# Nanobody variants against a gamma-butyrobetaine hydroxylase-like domain

The target is a gamma-butyrobetaine hydroxylase-like N-terminal domain-containing protein from Gammaproteobacteria.

Target sequence: MNAPQAIRNLRGPGQLLLQWEDGEHSLSHTRLRGACPCSQCRAARLSGGISLVRDDVRVVQIESQGYGVQLVFSDGHERGIYPWAYLRDLVSK

Starting nanobody (VHH), numbered sequentially along the chain: DVQLVESGGGLVQPGGSLRLSCAASGFTFSGYDMSWFRQAPGKEREFIGAITWNGRSTYYADSEKGRFTISRDNSKNTLYLQMNSLRPEDTAVYYCAAEKVLLISNLKYLPYWGQGTLVTVSS

Folding the sequences together gives this model.
């Protein structure tokens, strides 16, 4: 429920900008890809796997899921749904 | 409905300058962040620079810093790229792209691309 007021996706520089009441926050597309919360990505991290995220990966599609947003990446990964609280945690760390 | 039409490309000698324009129609231009990209033959599309919807922030690829200037005129619905000190390796098709700010009530991300304008820098 801590949804941002607005989101801007800058595909060129690879930045996702999120506007909350306390200001604008930035997350790189590579960080978002590396922090993908889907079951496959979580399982890979828990098994000790190395997440090989290309520097040029980009968010190419964004879809609302009510409680968060689905991000589709240029490497074909589309399973990640990022709850608003998760995104808020990412910008804080 | 949405159109981005690049113009200003052509043949230029090394060391020369060109100003590219990207004319927008079919949408509210002042609500979009705008970018320039280029694609040389046999290469992947390369980011050049971006400018926010209100013109207050600009971003440049490190390789183009200092030679290229991105600007916009929201009253004319036009994006510009001033290119100076051109080199043969700048030969490419140059594209503009538009990215809408997404409000929580409508989070559908649909970027738009132009058809491109050819810039040739011949030695």
């Amino acid at each position: 429920m801590n949804a941002p007021q607005a989101i801007r996706n800058l595909r060129g520089p690879g930045q996702l900008l999120l506007q909350w009441e306390d200001g604008e926050h930035s997350l790189s597309h590579t960080r978002l890809r590396g922090a993908c919360p889907c079951s496959q990505c979580r399982a890979a991290r828990l098994s000790g796997g190395i997440s090989l995220v290309r520097d040029d990966v980009r968010v190419v599609q964004i879809e609302s899921q009510g409680y968060g947003v689905q991000l589709v990446f240029s490497d074909g990964h589309e399973r990640g749904i990022y709850p608003w609280a998760y995104l808020r945690d990412l910008v804080s760390k | 409905d949405v159109q981005l039409v690049e113009s200003g490309g052509g043949l230029v000698q090394p060391g020369g300058s060109l100003r590219l324009s990207c004319a927008a129609s079919g949408f509210t231009f002042s609500g979009y962040d705008m970018s320039w990209f280029r694609q040389a033959p046999g290469k992947e599309r390369e980011f050049i620079g971006a400018i926010t919807w209100n013109g207050r922030s600009t971003y440049y690829a490190d390789s183009e810093k200092g030679r290229f200037t991105i600007s916009r005129d929201n009253s004319k619905n036009t994006l510009y790229l001033q290119m100076n000190s051109l080199r043969p390796e700048d030969t490419a098709v140059y594209y503009c792209a538009a990215e809408k700010v997404l409000l929580i009530s409508n989070l559908k991300y649909l970027p738009y691309w132009g058809q491109g304008t050819l810039v040739t820098v011949s030695s």

Every structure and every effect on binding described here is a computed prediction, not a measurement.

## E to Q at position 99

Replacing E99 in CDR3 with Q is expected to reduce affinity. In the starting design, our first parent, E99 lies against target L10 and R11 and hydrogen-bonds to the R11 backbone. The variant cannot be placed reliably on the target. Glutamine keeps the shape of glutamate but is neutral, which suggests that negative charge matters here.

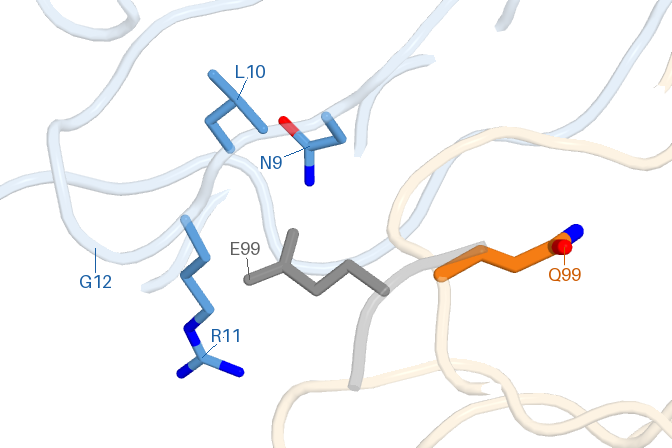
E to Q at position 99, with the old side chain in gray, the new one in orange and target N9, L10, R11 and G12 in blue. The close-ups each come from a single predicted structure, whose polar contacts are dashed; some don't hold up in repeat predictions, and the text doesn't count them.

## L to R at position 102

For L to R at position 102, also in CDR3, the predicted effect is negative. L102 makes a backbone hydrogen bond with target I7 and nestles against I7 and I62, both strand residues. With arginine, the binding geometry becomes uncertain, probably because a charged side chain suits these isoleucines poorly.

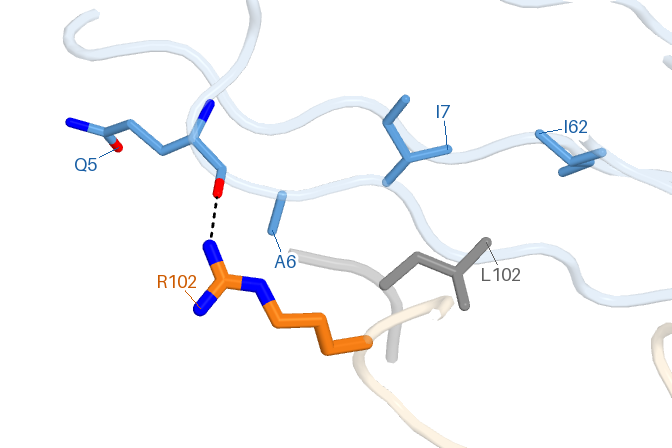
L to R at position 102, beside target Q5, A6, I7 and I62.

## E to D at position 99

E to D at position 99 leaves predicted affinity about the same. The shorter acid gives up target L10 and the hydrogen bond to the R11 backbone, but forms a salt bridge with R11. Binder P111 and W113 also reach that arginine, and binder L107 gains a backbone hydrogen bond with target S64. Gains and losses appear to balance, and the parent keeps E99.

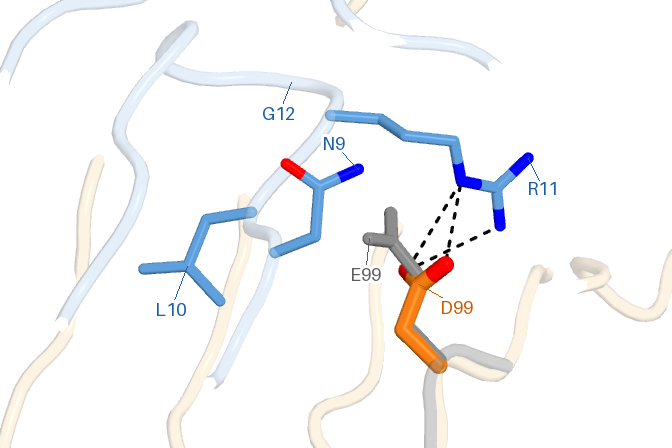
E to D at position 99, with target N9, L10, R11 and G12.

## L to A at position 107

Changing L to A at position 107 in CDR3 is expected to reduce affinity. The leucine covers target I7, S64 and the helix residue W84. No dependable complex emerges with alanine, whose methyl group is presumably too small to cover this largely hydrophobic patch.

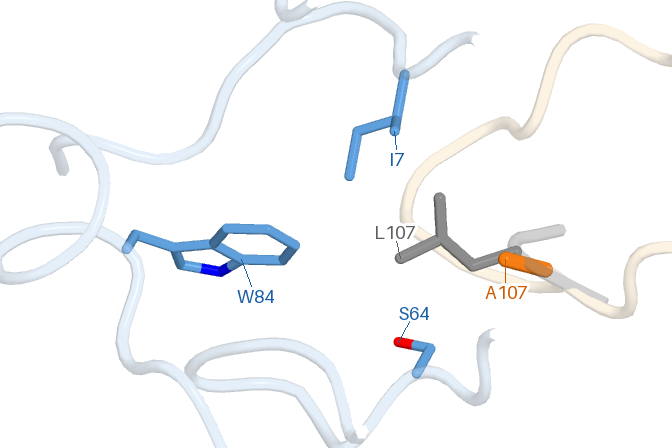
L to A at position 107, near target I7, S64 and W84.

## G to N at position 31

In CDR1, G to N at position 31 has a positive predicted effect. Neither residue holds a steady contact with the target, and elsewhere binder L102 loses target I62 while binder Y109 loses target Q61. The contacts therefore do not explain the gain. This variant becomes the parent.

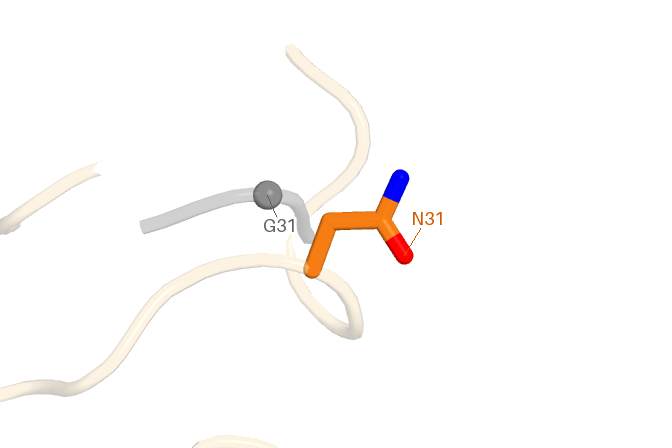
G to N at position 31, with no target residue near enough to draw.

## T to S at position 52

T to S at position 52 in CDR2 is expected to enhance affinity greatly. Both side chains only graze target R8, and the new contacts appear in CDR3. Binder I104 meets target A3 and forms a backbone hydrogen bond with target Q5, while binder L107 gains contact with target I7. Removing a methyl group may let the loops settle more closely. The new parent carries N31 and S52.

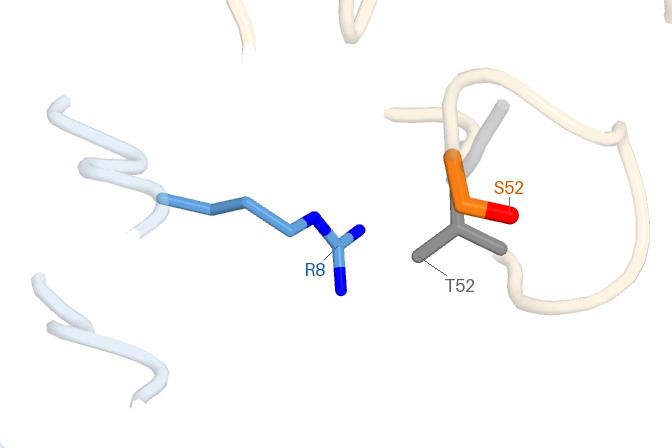
T to S at position 52, next to target R8.

## D to L at position 33

The predicted effect of D to L at position 33 in CDR1 is strongly negative. D33 forms a salt bridge with target R8 and rests against target L10, whereas the variant has no well-defined placement. Leucine could in principle pack against another leucine, but it cannot pair with arginine's charge, so the lost salt bridge is the likely cause.

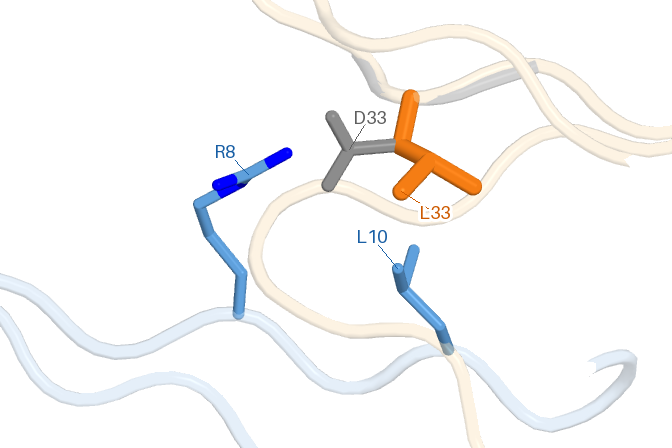
D to L at position 33, overlaid on the parent's pose, with target R8 and L10.

## E to Q at position 99, with N31 and S52

On the current parent, E to Q at position 99 is expected to reduce affinity sharply. Here E99 hydrogen-bonds to the backbone of target R11, and glutamine again leaves the complex uncertain. An amide can also make hydrogen bonds, so the repeated result points toward a need for the carboxylate itself.

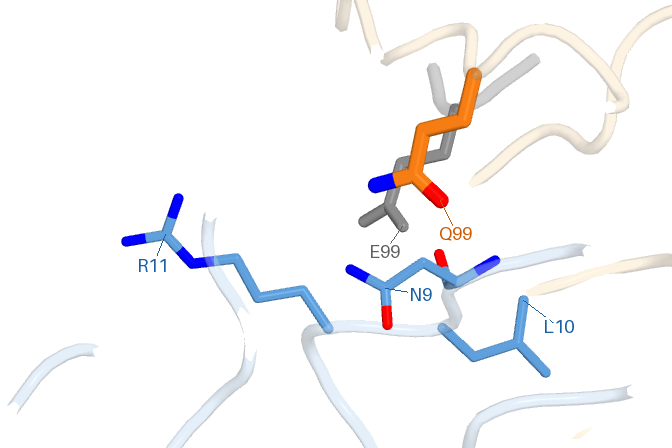
E to Q at position 99, beside target N9, L10 and R11.

## E to D at position 99, with N31 and S52

On the same parent, E to D at position 99 is predicted to be roughly neutral. Aspartate exchanges the hydrogen bond to the backbone of target R11 for packing and a salt bridge with that residue, which binder W113 also contacts. In both backgrounds, charge seems to matter more than length. E99 stays.

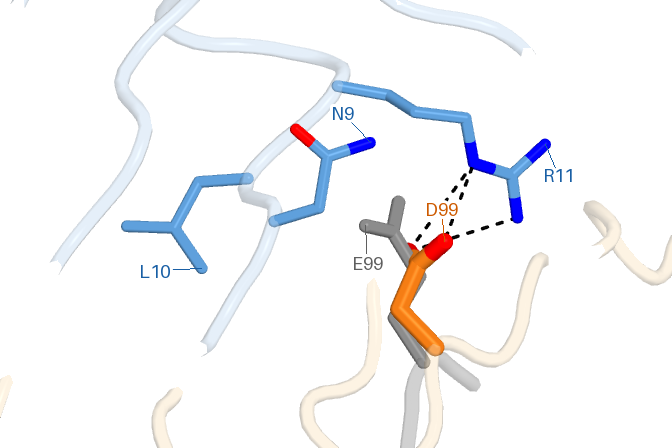
E to D at position 99, beside target N9, L10 and R11.

## V to W at position 101

A large loss of affinity is predicted for V to W at position 101 in CDR3. V101 sits against target R8, and the variant finds no convincing arrangement on the target. The indole ring may simply be too large for the space that valine occupies.

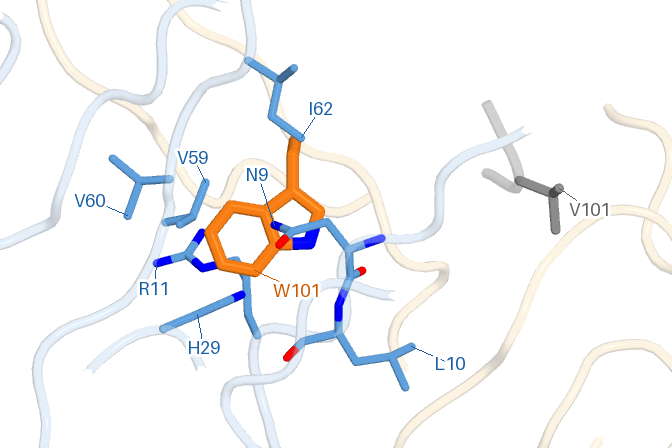
V to W at position 101, overlaid on the parent's pose, with target residues including N9, R11, V60 and I62.

## Y to I at position 109

Y to I at position 109 in CDR3 has a strongly negative predicted effect. The tyrosine hydrogen-bonds to target N9 and spreads across N9, R11, V60 and I62. The variant's contacts cannot be assigned with confidence. Isoleucine lacks both the broad ring and the hydroxyl, and either loss could be responsible.

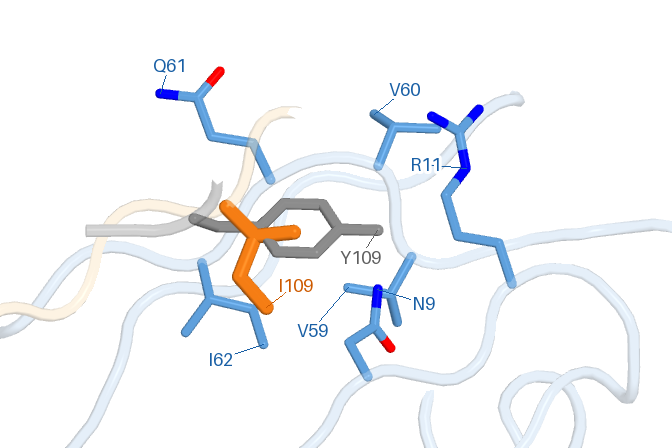
Y to I at position 109, among target N9, R11, V59, V60, Q61 and I62.

## S to Q at position 52

Replacing S with Q at position 52 is expected to reduce affinity greatly. Serine only brushes target R8, yet with glutamine there is no reliable model of the complex. Since serine also outranks threonine, a reasonable inference is that this position has little room. A residue can matter even when it hardly contacts the target.

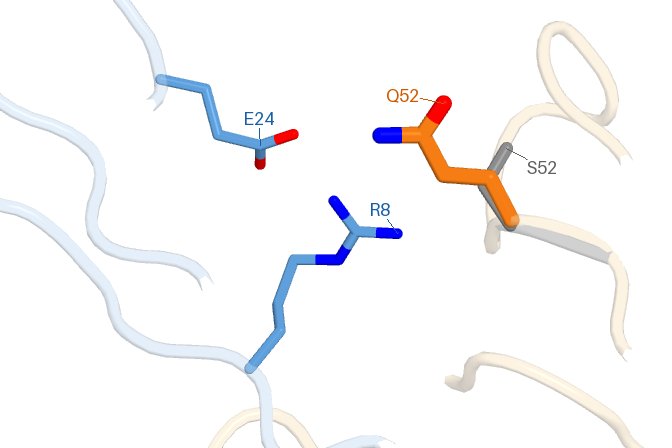
S to Q at position 52, overlaid on the parent's pose, with target R8 and E24.

## Y to I at position 59

For Y to I at position 59 in CDR2, the predicted effect is negative. Tyrosine touches target L10 and P13, while isoleucine keeps only P13. Binder E99 gains packing and a hydrogen bond to the backbone of target L10, plus a salt bridge with target R11, but these evidently do not compensate. Isoleucine's branched shape may fit this site less well.

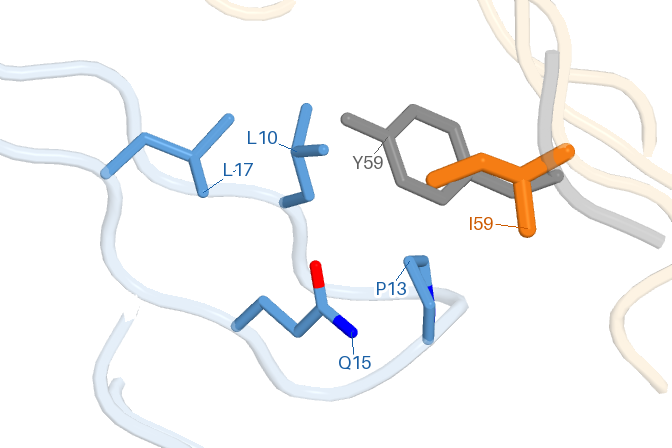
Y to I at position 59, near target L10, P13, Q15 and L17.

## P to F at position 111

P to F at position 111 in CDR3 is expected to enhance affinity by a wide margin. Proline makes no lasting target contact, whereas phenylalanine lies against target R11. Aromatic rings pair well with arginine through stacking and cation–π interactions, which may explain the gain. Elsewhere, binder E99 and L102 regain target L10 and I62, respectively, while binder Y59 and L107 lose target P13 and I7. F111 joins N31 and S52 in the parent.

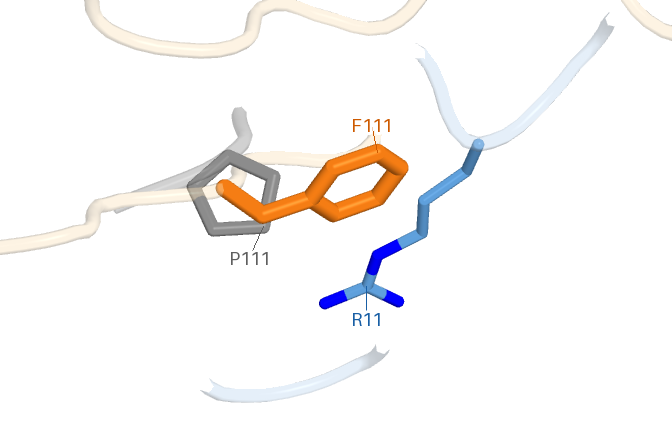
P to F at position 111, next to target R11.

## L to N at position 103

Predicted affinity hardly moves with L to N at position 103 in CDR3. Both residues merely skim target Q5 and A6, although binder I104 loses its packing against Q5. This side chain seems peripheral enough to be either polar or hydrophobic. The parent retains L103.

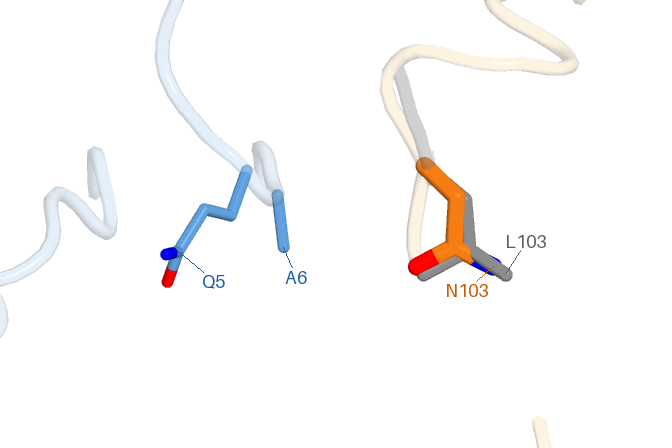
L to N at position 103, beside target Q5 and A6.

## Y to D at position 59

Y to D at position 59 has essentially no predicted effect. Aspartate touches target P13 in place of L10. Binder A50, V101 and L103 gain target P13, I7 and A6, respectively. Meanwhile, binder W53 and E99 lose packing with target R8 and R11, and binder L102 loses its backbone hydrogen bond to target I7.

Isoleucine also gives up target L10, so that loss alone seems insufficient to explain its result, although the two variants have different parents. Y59 is kept.

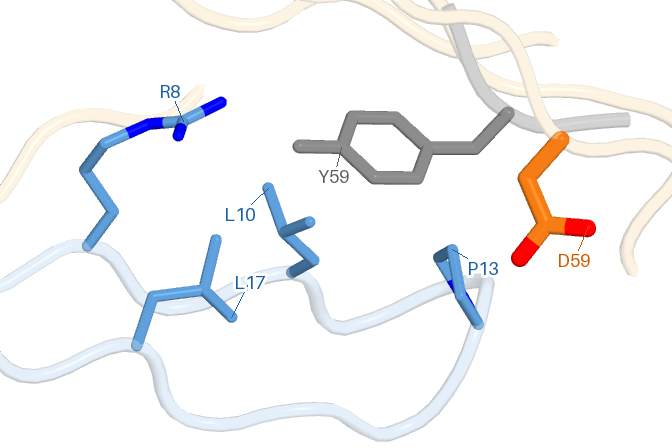
Y to D at position 59, with target R8, L10, P13 and L17.

## The final design

The best design combines G to N at position 31, T to S at position 52 and P to F at position 111. Its interface is modelled with confidence, and its predicted affinity is far better than that of the start.

Final sequence: DVQLVESGGGLVQPGGSLRLSCAASGFTFSNYDMSWFRQAPGKEREFIGAISWNGRSTYYADSEKGRFTISRDNSKNTLYLQMNSLRPEDTAVYYCAAEKVLLISNLKYLFYWGQGTLVTVSS

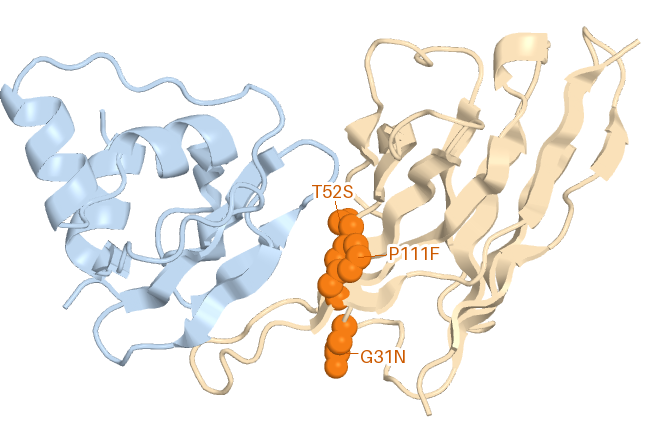
The final complex, with the target in pale blue, the binder in pale orange and the changed side chains N31, S52 and F111 as orange spheres.

## What this target wants from a binder

The predictions favor a binder that gives each of two target arginines an acidic and an aromatic partner. Target R8 pairs with binder D33 and lies against binder W53. Target R11 is served by an acid at binder position 99, either E or D, and by phenylalanine at 111.

They also favor hydrophobic packing and backbone hydrogen bonds from CDR3. Binder L102 meets target I7 and I62, while binder I104 and L107 gather around target W84. Binder Y109 links target N9 and R11 with the strand from V60 to I62. Away from the main contacts, a small serine is preferred at binder position 52, and asparagine over glycine at 31. Position 103 tolerates asparagine, and 59 tolerates aspartate.

The binder replacements predicted to be harmful remove the charge at 33 or 99, put arginine at 102, shrink L107, add bulk at 52 or 101, or exchange the tyrosine at 59 or 109 for isoleucine.